The binder covers a face of a DUF4426 domain-containing protein from Spongiibacteraceae that is made mostly of strands, with aromatic and aliphatic side chains in the middle and charged ones around the rim. All structures and binding outcomes here are computed predictions, not laboratory measurements.

Target sequence: MLRHFLLSALLSLSCLTAIAQQQAEPSTPTEKQFGADTVYFSVLNTSFLSPDVARSYGLVRGDKKFLINVAIRRQQAGKDVAVEAQVTGSTSDLIHRTELEFLEVAEQDALYYIASFEIDNTEKRDFRLQIQAEGQRQSYDINFNKKLYVDE

Starting design, a 72-residue minibinder: SLKDKAESFYDEMLQILEFADFMLKQRGRRVQKKIDKGPTPELEKKLAMIKFLLKPVDKGMKYAMEQLAKLQ

The predicted pose of the binder on its target:
């Protein structure tokens, strides 16, 4: 009786640890690891931002206007710290390439970079990012494609 | 077309969830930093809530990605 209870408790504890480990970081195409650094990035239609958030970014929302976000985190002495960087990049529809102008946002220890761009129609876009993280000599290259939708 | 509307729906879901994931991870690291300096029950509860919210966000992103892959 006591033996079955202990075995059941151990199995339950193992399940809890496995669940906690699985939920720590989602494995999505929105992050890429470079040694101790992890670069997080996402693309969002600005129409999904609240008016207050859009204003804080200094942008006007639009159905054809998108925001790309970039953050760099470093594992340092067992801790995850924000890392300053020079972020440059471009986006293309395979005909025209537009440079992305990134602005630094620093809010209550959050450190990330945002750039806005517009598209005319629902289309697949190429993105090329270069991240020169503080304390690193080599830049991090991130290239990806994403289909972006606009109302017709 | 219905296919285009379905793709747009799941893409919008993915965009929103990816932004939420981005912001939750940033906030979670800030809260952990504060806990390292001086844990309080309030900070521990906040971190637990952030970790709890990351679960359905991750699951929703994977679901949206699966639906988009099926629609091509």
């Amino acid at each position: 009786m006591l033996r079955h209870f202990l075995l059941s408790a151990l199995l339950s504890l193992s399940c809890l640890t496995a669940i906690a480990q699985q939920q720590a970081e989602p494995s999505t195409p929105t992050e890429k690891q470079f040694g101790a650094d992890t670069v997080y990035f996402s693309v969002l239609n600005t129409s999904f931002l609240s008016p207050d958030v859009a204003r804080s970014y200094g942008l006007v929302r639009g159905d054809k206007k998108f925001l790309i976000n970039v953050a760099i985190r470093r594992q340092q002495a067992g801790k995850d710290v924000a890392v300053e960087a020079q972020v440059t990049g471009s986006t293309s529809d395979l005909i025209h390439r537009t440079e992305l102008e990134f602005l630094e946002v620093a809010e209550q220890d959050a450190l990330y970079y945002i750039a806005s761009f517009e598209i005319d129609n629902t289309e697949k876009r190429d993105f090329r990012l270069q991240i020169q993280a503080e304390g690193q000599r080599q830049s991090y290259d991130i290239n990806f494609n994403k289909k972006l939708y606009v109302d017709e | 077309s219905l296919k285009d509307k379905a793709e747009s729906f799941y893409d919008e879901m993915l965009q929103i969830l990816e932004f939420a994931d981005f912001m939750l991870k940033q906030r979670g690291r800030r809260v952990q930093k504060k806990i390292d300096k001086g844990p309080t029950p309030e900070l521990e509860k906040k971190l637990a809530m952030i970790k709890f919210l990351l679960k359905p966000v991750d699951k929703g992103m994977k679901y949206a990605m699966e639906q988009l892959a099926k629609l091509q």

The binder's first helix lies across this face and supplies nearly all the contacts. Edited positions belong to that helix unless noted.

## Step 1: E18K and R29I

Predicted consequence of E18K with R29I: weakened binding relative to the starting design. Binder E18 forms a salt bridge with target K146, and R29 forms one with target D80. The edits remove both partner charges, a plausible cost, but the variant cannot be placed reliably, so its contacts are unknown. Neither edit is kept.

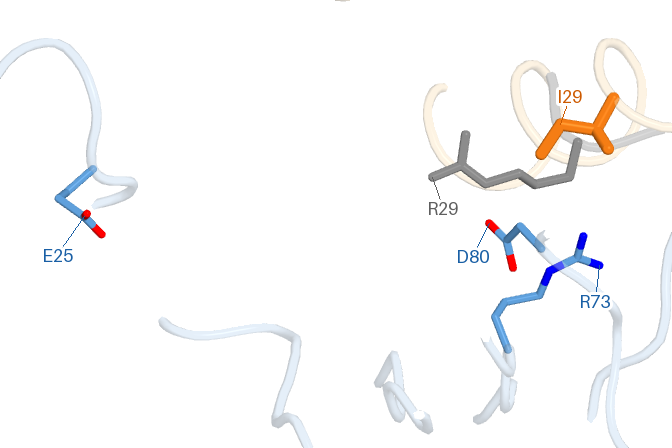
R29I near target R73 and D80, with the old side chain gray, the new one orange and target residues blue. The close-ups each come from a single predicted structure, whose polar contacts are dashed; the text counts only contacts that most of the models share.

## Step 2: Q15E and K33E

The Q15E/K33E variant's affinity is estimated to be far higher than that of the best design so far. Like the glutamine, E15 rests against target L44 and F48 and hydrogen-bonds to the N45 backbone. Binder K33 has no lasting contact, whereas E33 pairs with target R73 and hydrogen-bonds to the A82 backbone. An acid probably suits the nearby arginine better, though the pose also shifts and neither edit is tested alone. Both carry forward.

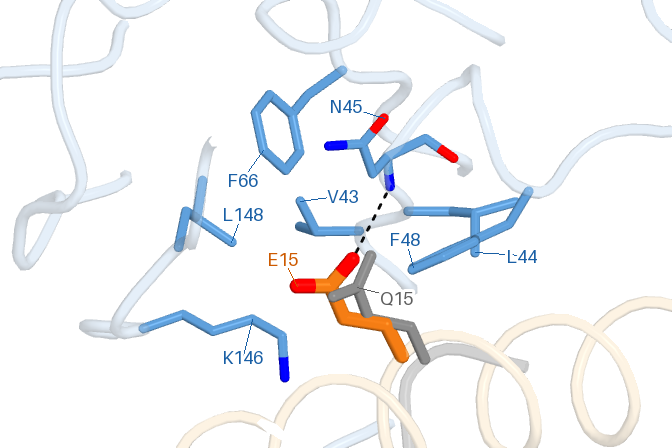
Q15E beside target L44, N45 and F48.

## Step 3: D21N and K34G

D21N with K34G is predicted to leave the binder much less able to bind. N21 removes a negative charge close to target E31, but G34 gives up the lysine's salt bridge with target D109. That loss, along with glycine's tendency to destabilize helices, may outweigh any relief. Both edits are dropped.

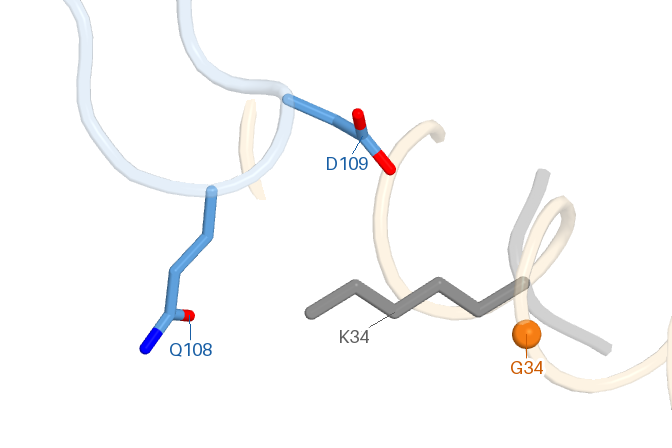
K34G near target Q108 and D109.

## Step 4: F22Y and M23R

Against the target, F22Y/M23R is predicted to perform far worse than the best design so far. Binder F22 nestles among target Y40, F41, N69, V70, A71 and Y112, and M23 also leans on Y112. No dependable pose emerges for the variant. An added hydroxyl and a charge may be hard to bury in this largely nonpolar patch. Neither is kept.

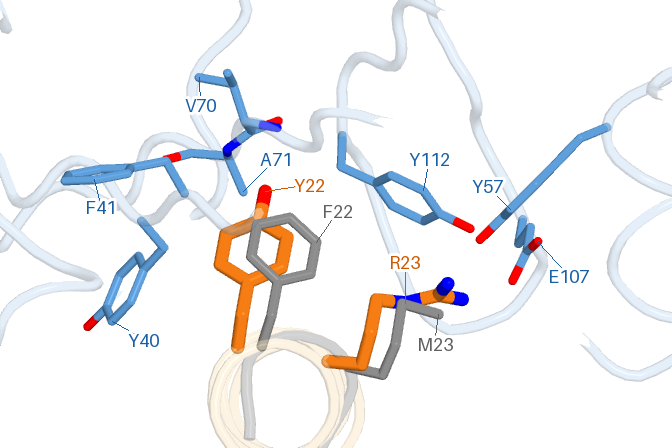
F22Y and M23R laid onto the earlier design's pose, among target Y40, F41, A71 and Y112.

## Step 5: M23L and R27M

Computed consequence of M23L with R27M: greatly weakened binding. L23 keeps the methionine's contact with target Y112. M27 still lies against target D109 but cannot make the arginine's salt bridge with E107. The pose shifts, and binder D11 and E12 lose interactions with target Y149, so the cost may extend along the helix. Both edits are dropped.

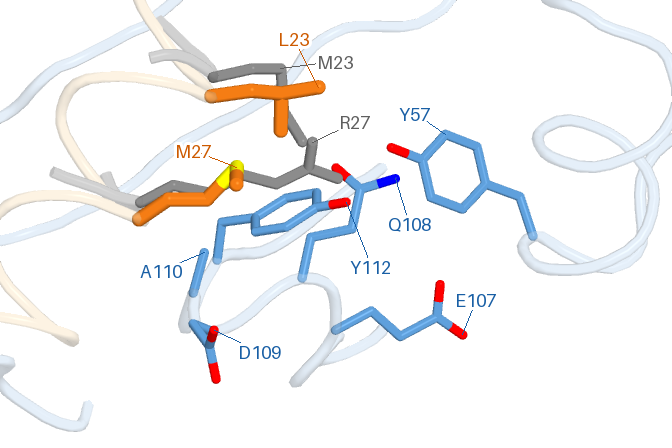
R27M and M23L near target E107, D109 and Y112.

## Step 6: F19I and D36R

The F19I/D36R variant's estimated affinity is far lower than that of the best design so far. Binder F19 sits against target L44, L49 and N69, while D36 grazes target K79. The variant's placement is uncertain. Isoleucine may fill the ring's space poorly, and arginine may be repelled by K79. Neither edit is kept.

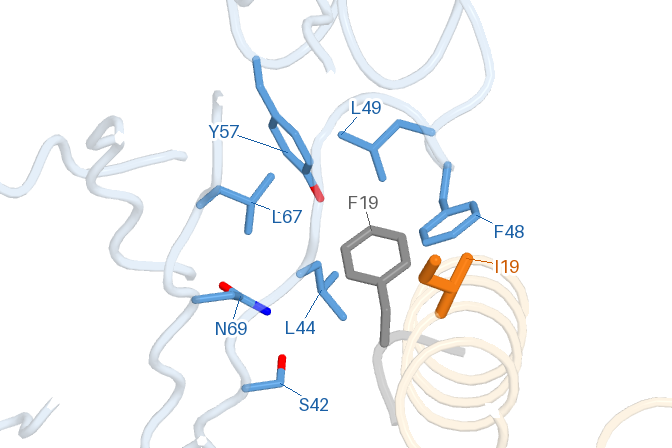
F19I among target L44, L49 and N69.

## Step 7: R30A and K34R

R30A with K34R is expected to leave the binder better able to bind. A30 keeps contact with target D109 despite its small size, and R34 retains the salt bridge to D109 while also packing against it. Less crowding around this target loop may help, even though binder K46 loses its own bridge to D109. Both edits carry forward.

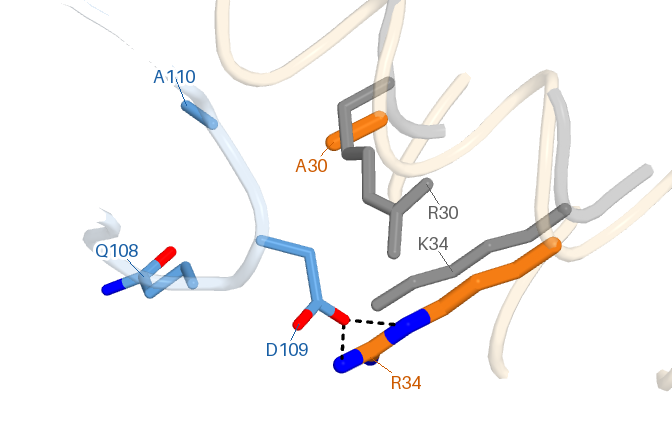
R30A and K34R beside target Q108, D109 and A110.

## Step 8: E15D and A30L

In the prediction, E15D/A30L performs far worse than the best design so far. The shorter D15 forms a salt bridge with target K146 but loses the hydrogen bond to the N45 backbone. L30 touches target D109, as the alanine does. Reduced reach at binder position 15 or an awkward fit at 30 could be responsible. Both edits are dropped.

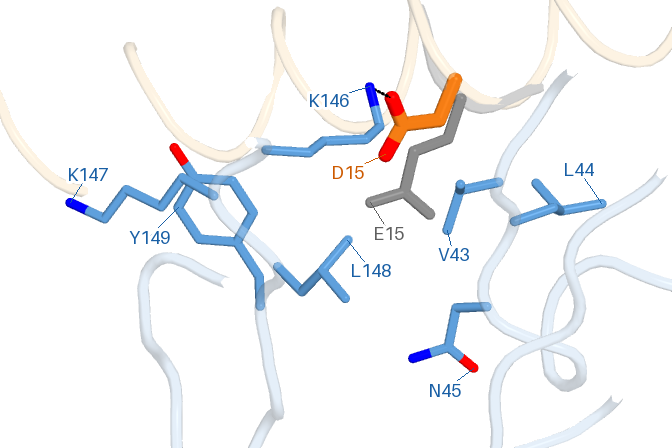
E15D near target N45 and K146.

## Step 9: L14F and R27N

Predicted consequence of L14F with R27N: much weaker binding. Binder position 14 stays peripheral, brushing target S27 before and K146 after. Binder R27 rests on target Q108, whereas N27 only skims that loop, and the pose shifts. These modest contact changes do not explain so large a loss. Neither edit is kept.

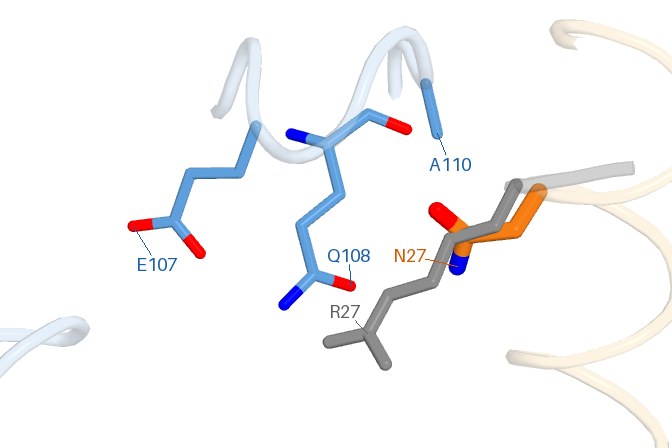
R27N near target E107, Q108 and A110.

## Step 10: D11M and E33V

The affinity of D11M/E33V is estimated to be lower than that of the best design so far. M11 stays against target Y149 but lacks the aspartate's hydrogen bond, and binder E7 bonds to that tyrosine in a shifted pose. Binder position 33 makes only glancing contacts here with either side chain, though valine removes a charge that can complement target R73. Losing either acid may matter, and both edits are dropped.

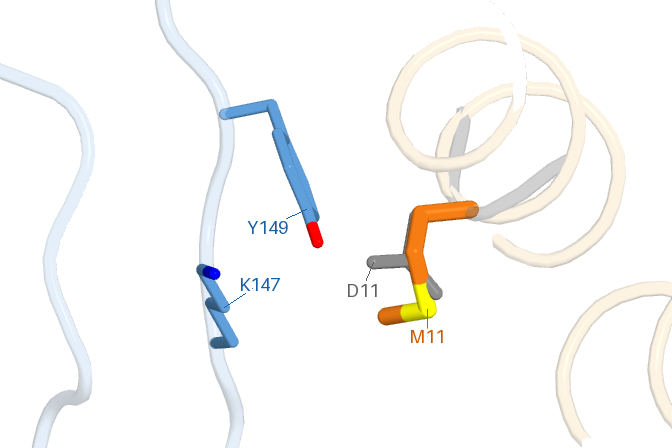
D11M near target K147 and Y149, with the old binder laid onto the new pose.

## Step 11: S8Q and R29K

S8Q with R29K is predicted to make the binder better able to bind. Q8 lies against target Y149, as the serine does. K29 keeps the salt bridge with target D80, adds packing and a hydrogen bond to Y40, and no longer holds its charge close to R73. Lysine seems to fit this mixed-charge site well, although its effect is not isolated. Both edits carry forward.

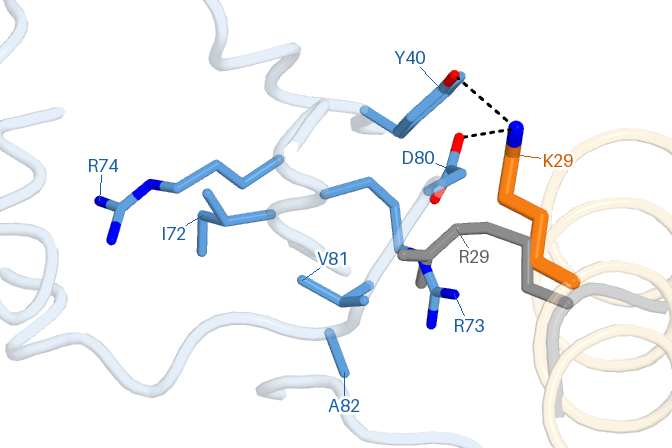
R29K among target Y40, R73 and D80.

## Step 12: K29W and K62W

Against the target, K29W/K62W is computed to perform worse than the best design so far. W29 still contacts target Y40 and R73, but the Y40 hydrogen bond and D80 salt bridge disappear and the pose shifts. On the binder's second helix, W62 loses only a faint contact with target Q22. Bulk seems a poor substitute for K29's polar interactions. Neither edit is kept.

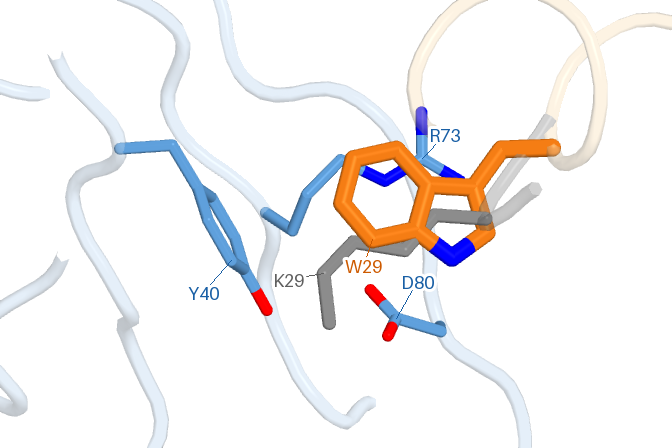
K29W beside target Y40, R73 and D80.

## Step 13: Q8R and M65K

Modelled consequence of Q8R with M65K: preserved binding. R8 stays on target Y149 and adds a salt bridge with D151. On the second helix, K65 meets target S27 more fully than the methionine does. These extra contacts bring no clear benefit, perhaps because they lie at the exposed rim. The edits are not carried forward.

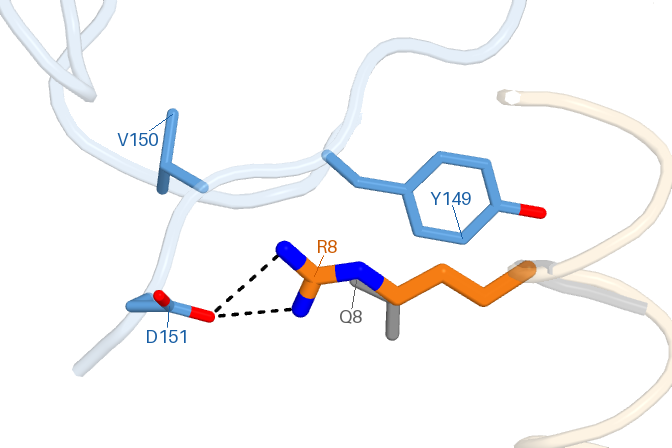
Q8R near target Y149 and D151.

## Step 14: R27L and E33K

The R27L/E33K variant's affinity is estimated to fall below that of the best design so far. Binder E33 pairs with target R73, rests on V81 and hydrogen-bonds to the A82 backbone, and K33 keeps none of this. L27 also loosens contact with target Q108. The result agrees with step 2 in suggesting an acid at binder position 33, though either edit could contribute. Both are dropped.

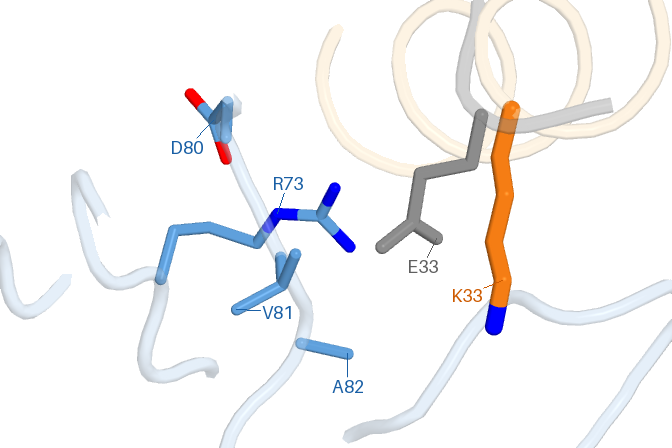
E33K near target R73, V81 and A82.

## Step 15: Q8S and D36Q

Q8S with D36Q is expected to leave the binder about as able to bind as before. S8 keeps contact with target Y149, and Q36 with target K79. Neither glutamine's length at binder position 8 nor the charge at 36 appears essential. The best design so far is unchanged.

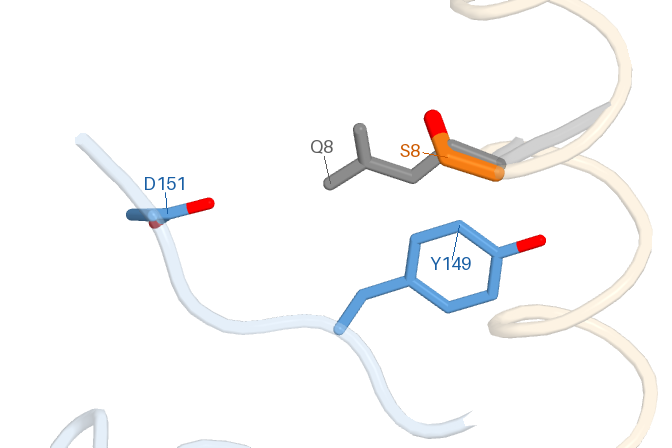
Q8S beside target Y149 and D151.

## Step 16: Q26M and D36N

Q26M/D36N is predicted to perform on par with the best design so far. Binder Q26 touches target A71, and M26 extends that packing to Y40 and R73, while N36 draws back from target K79. The changes may offset each other, or both may matter little. Neither is kept.

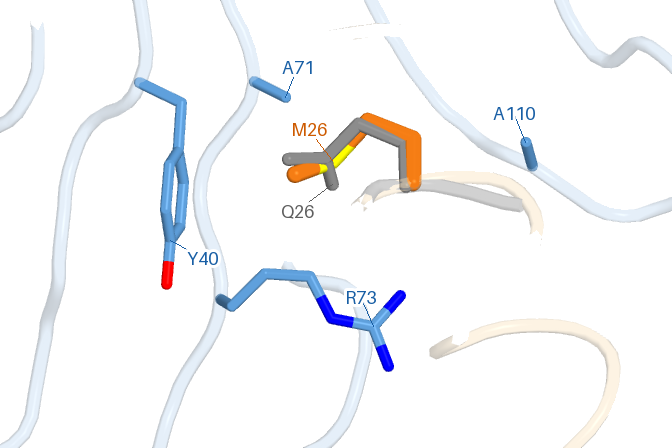
Q26M among target Y40, A71 and R73.

## Step 17: R27Q and R34K

Predicted consequence of R27Q with R34K: largely unchanged binding. Q27 only brushes target Q108, where the arginine packs, and K34 maintains the salt bridge with target D109. Either basic residue seems to serve at binder position 34, and R27 appears replaceable in this background. The edits are not carried forward.

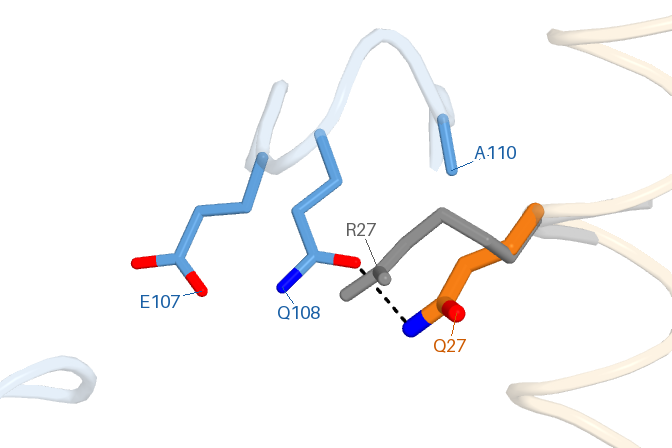
R27Q near target E107, Q108 and A110.

## Step 18: E15M and M65Q

The E15M/M65Q variant's affinity is estimated to be close to that of the best design so far. In a shifted pose, M15 trades the backbone hydrogen bond for packing against target L44, N45 and F48. Second-helix Q65 loses a marginal contact with target S27. Packing by a long side chain may compensate for the missing bond. Neither edit is kept.

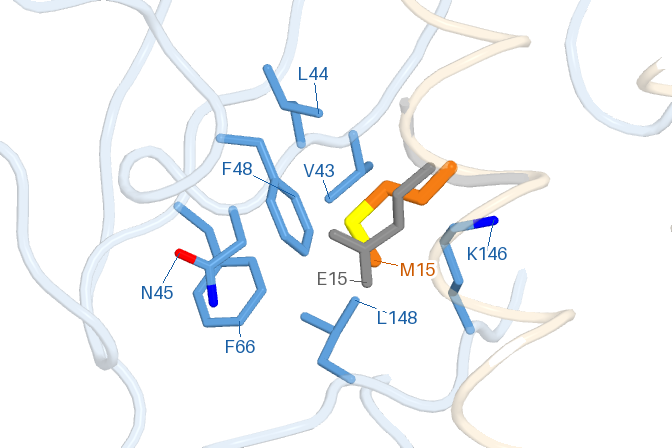
E15M beside target L44, N45 and F48.

## The final design and what the target favors

The best design overall comes from step 11. It carries S8Q, Q15E, R29K, R30A, K33E and K34R, has a confidently modelled interface, and is predicted to bind far better than the start.

Final sequence: SLKDKAEQFYDEMLEILEFADFMLKQRGKAVQERIDKGPTPELEKKLAMIKFLLKPVDKGMKYAMEQLAKLQ

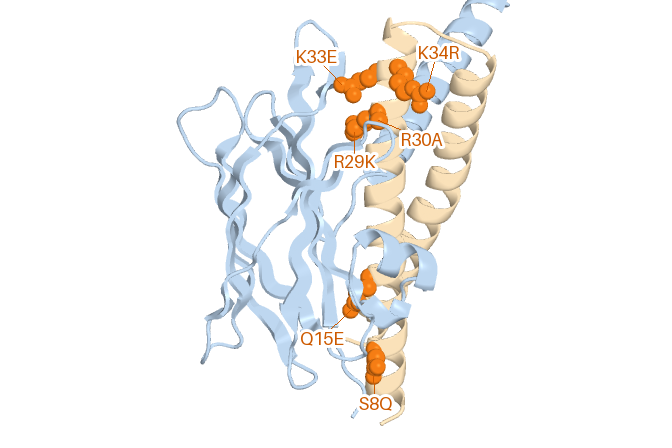
The final complex, with the target pale blue, the binder pale orange and side chains that differ from the start as orange spheres.

Because the edits come in pairs, preferences at single positions are inferences. The predictions favor a helix with a hydrophobic center: binder F19 against target L44 and L49, F22 in the patch around target Y40 and Y112, and M23 beside it.

Around that center, they favor complementary polar groups: lysine at binder position 29 for target Y40 and D80, glutamate at 33 for target R73, and arginine or lysine at 34 for target D109, with a small alanine at 30. Acids at binder positions 11 and 18 serve target Y149 and K146. Position 15 does well with glutamate or methionine reaching target N45, while binder positions 8, 26, 36 and 65 tolerate the alternatives tried.

The predictions disfavor variants that replace the central hydrophobic residues, strip the matched charges, shorten position 15 or put glycine at 34. Position 27 calls for caution, since glutamine is the only replacement there found in a variant that holds level. Extra contacts alone do not reliably improve predicted binding.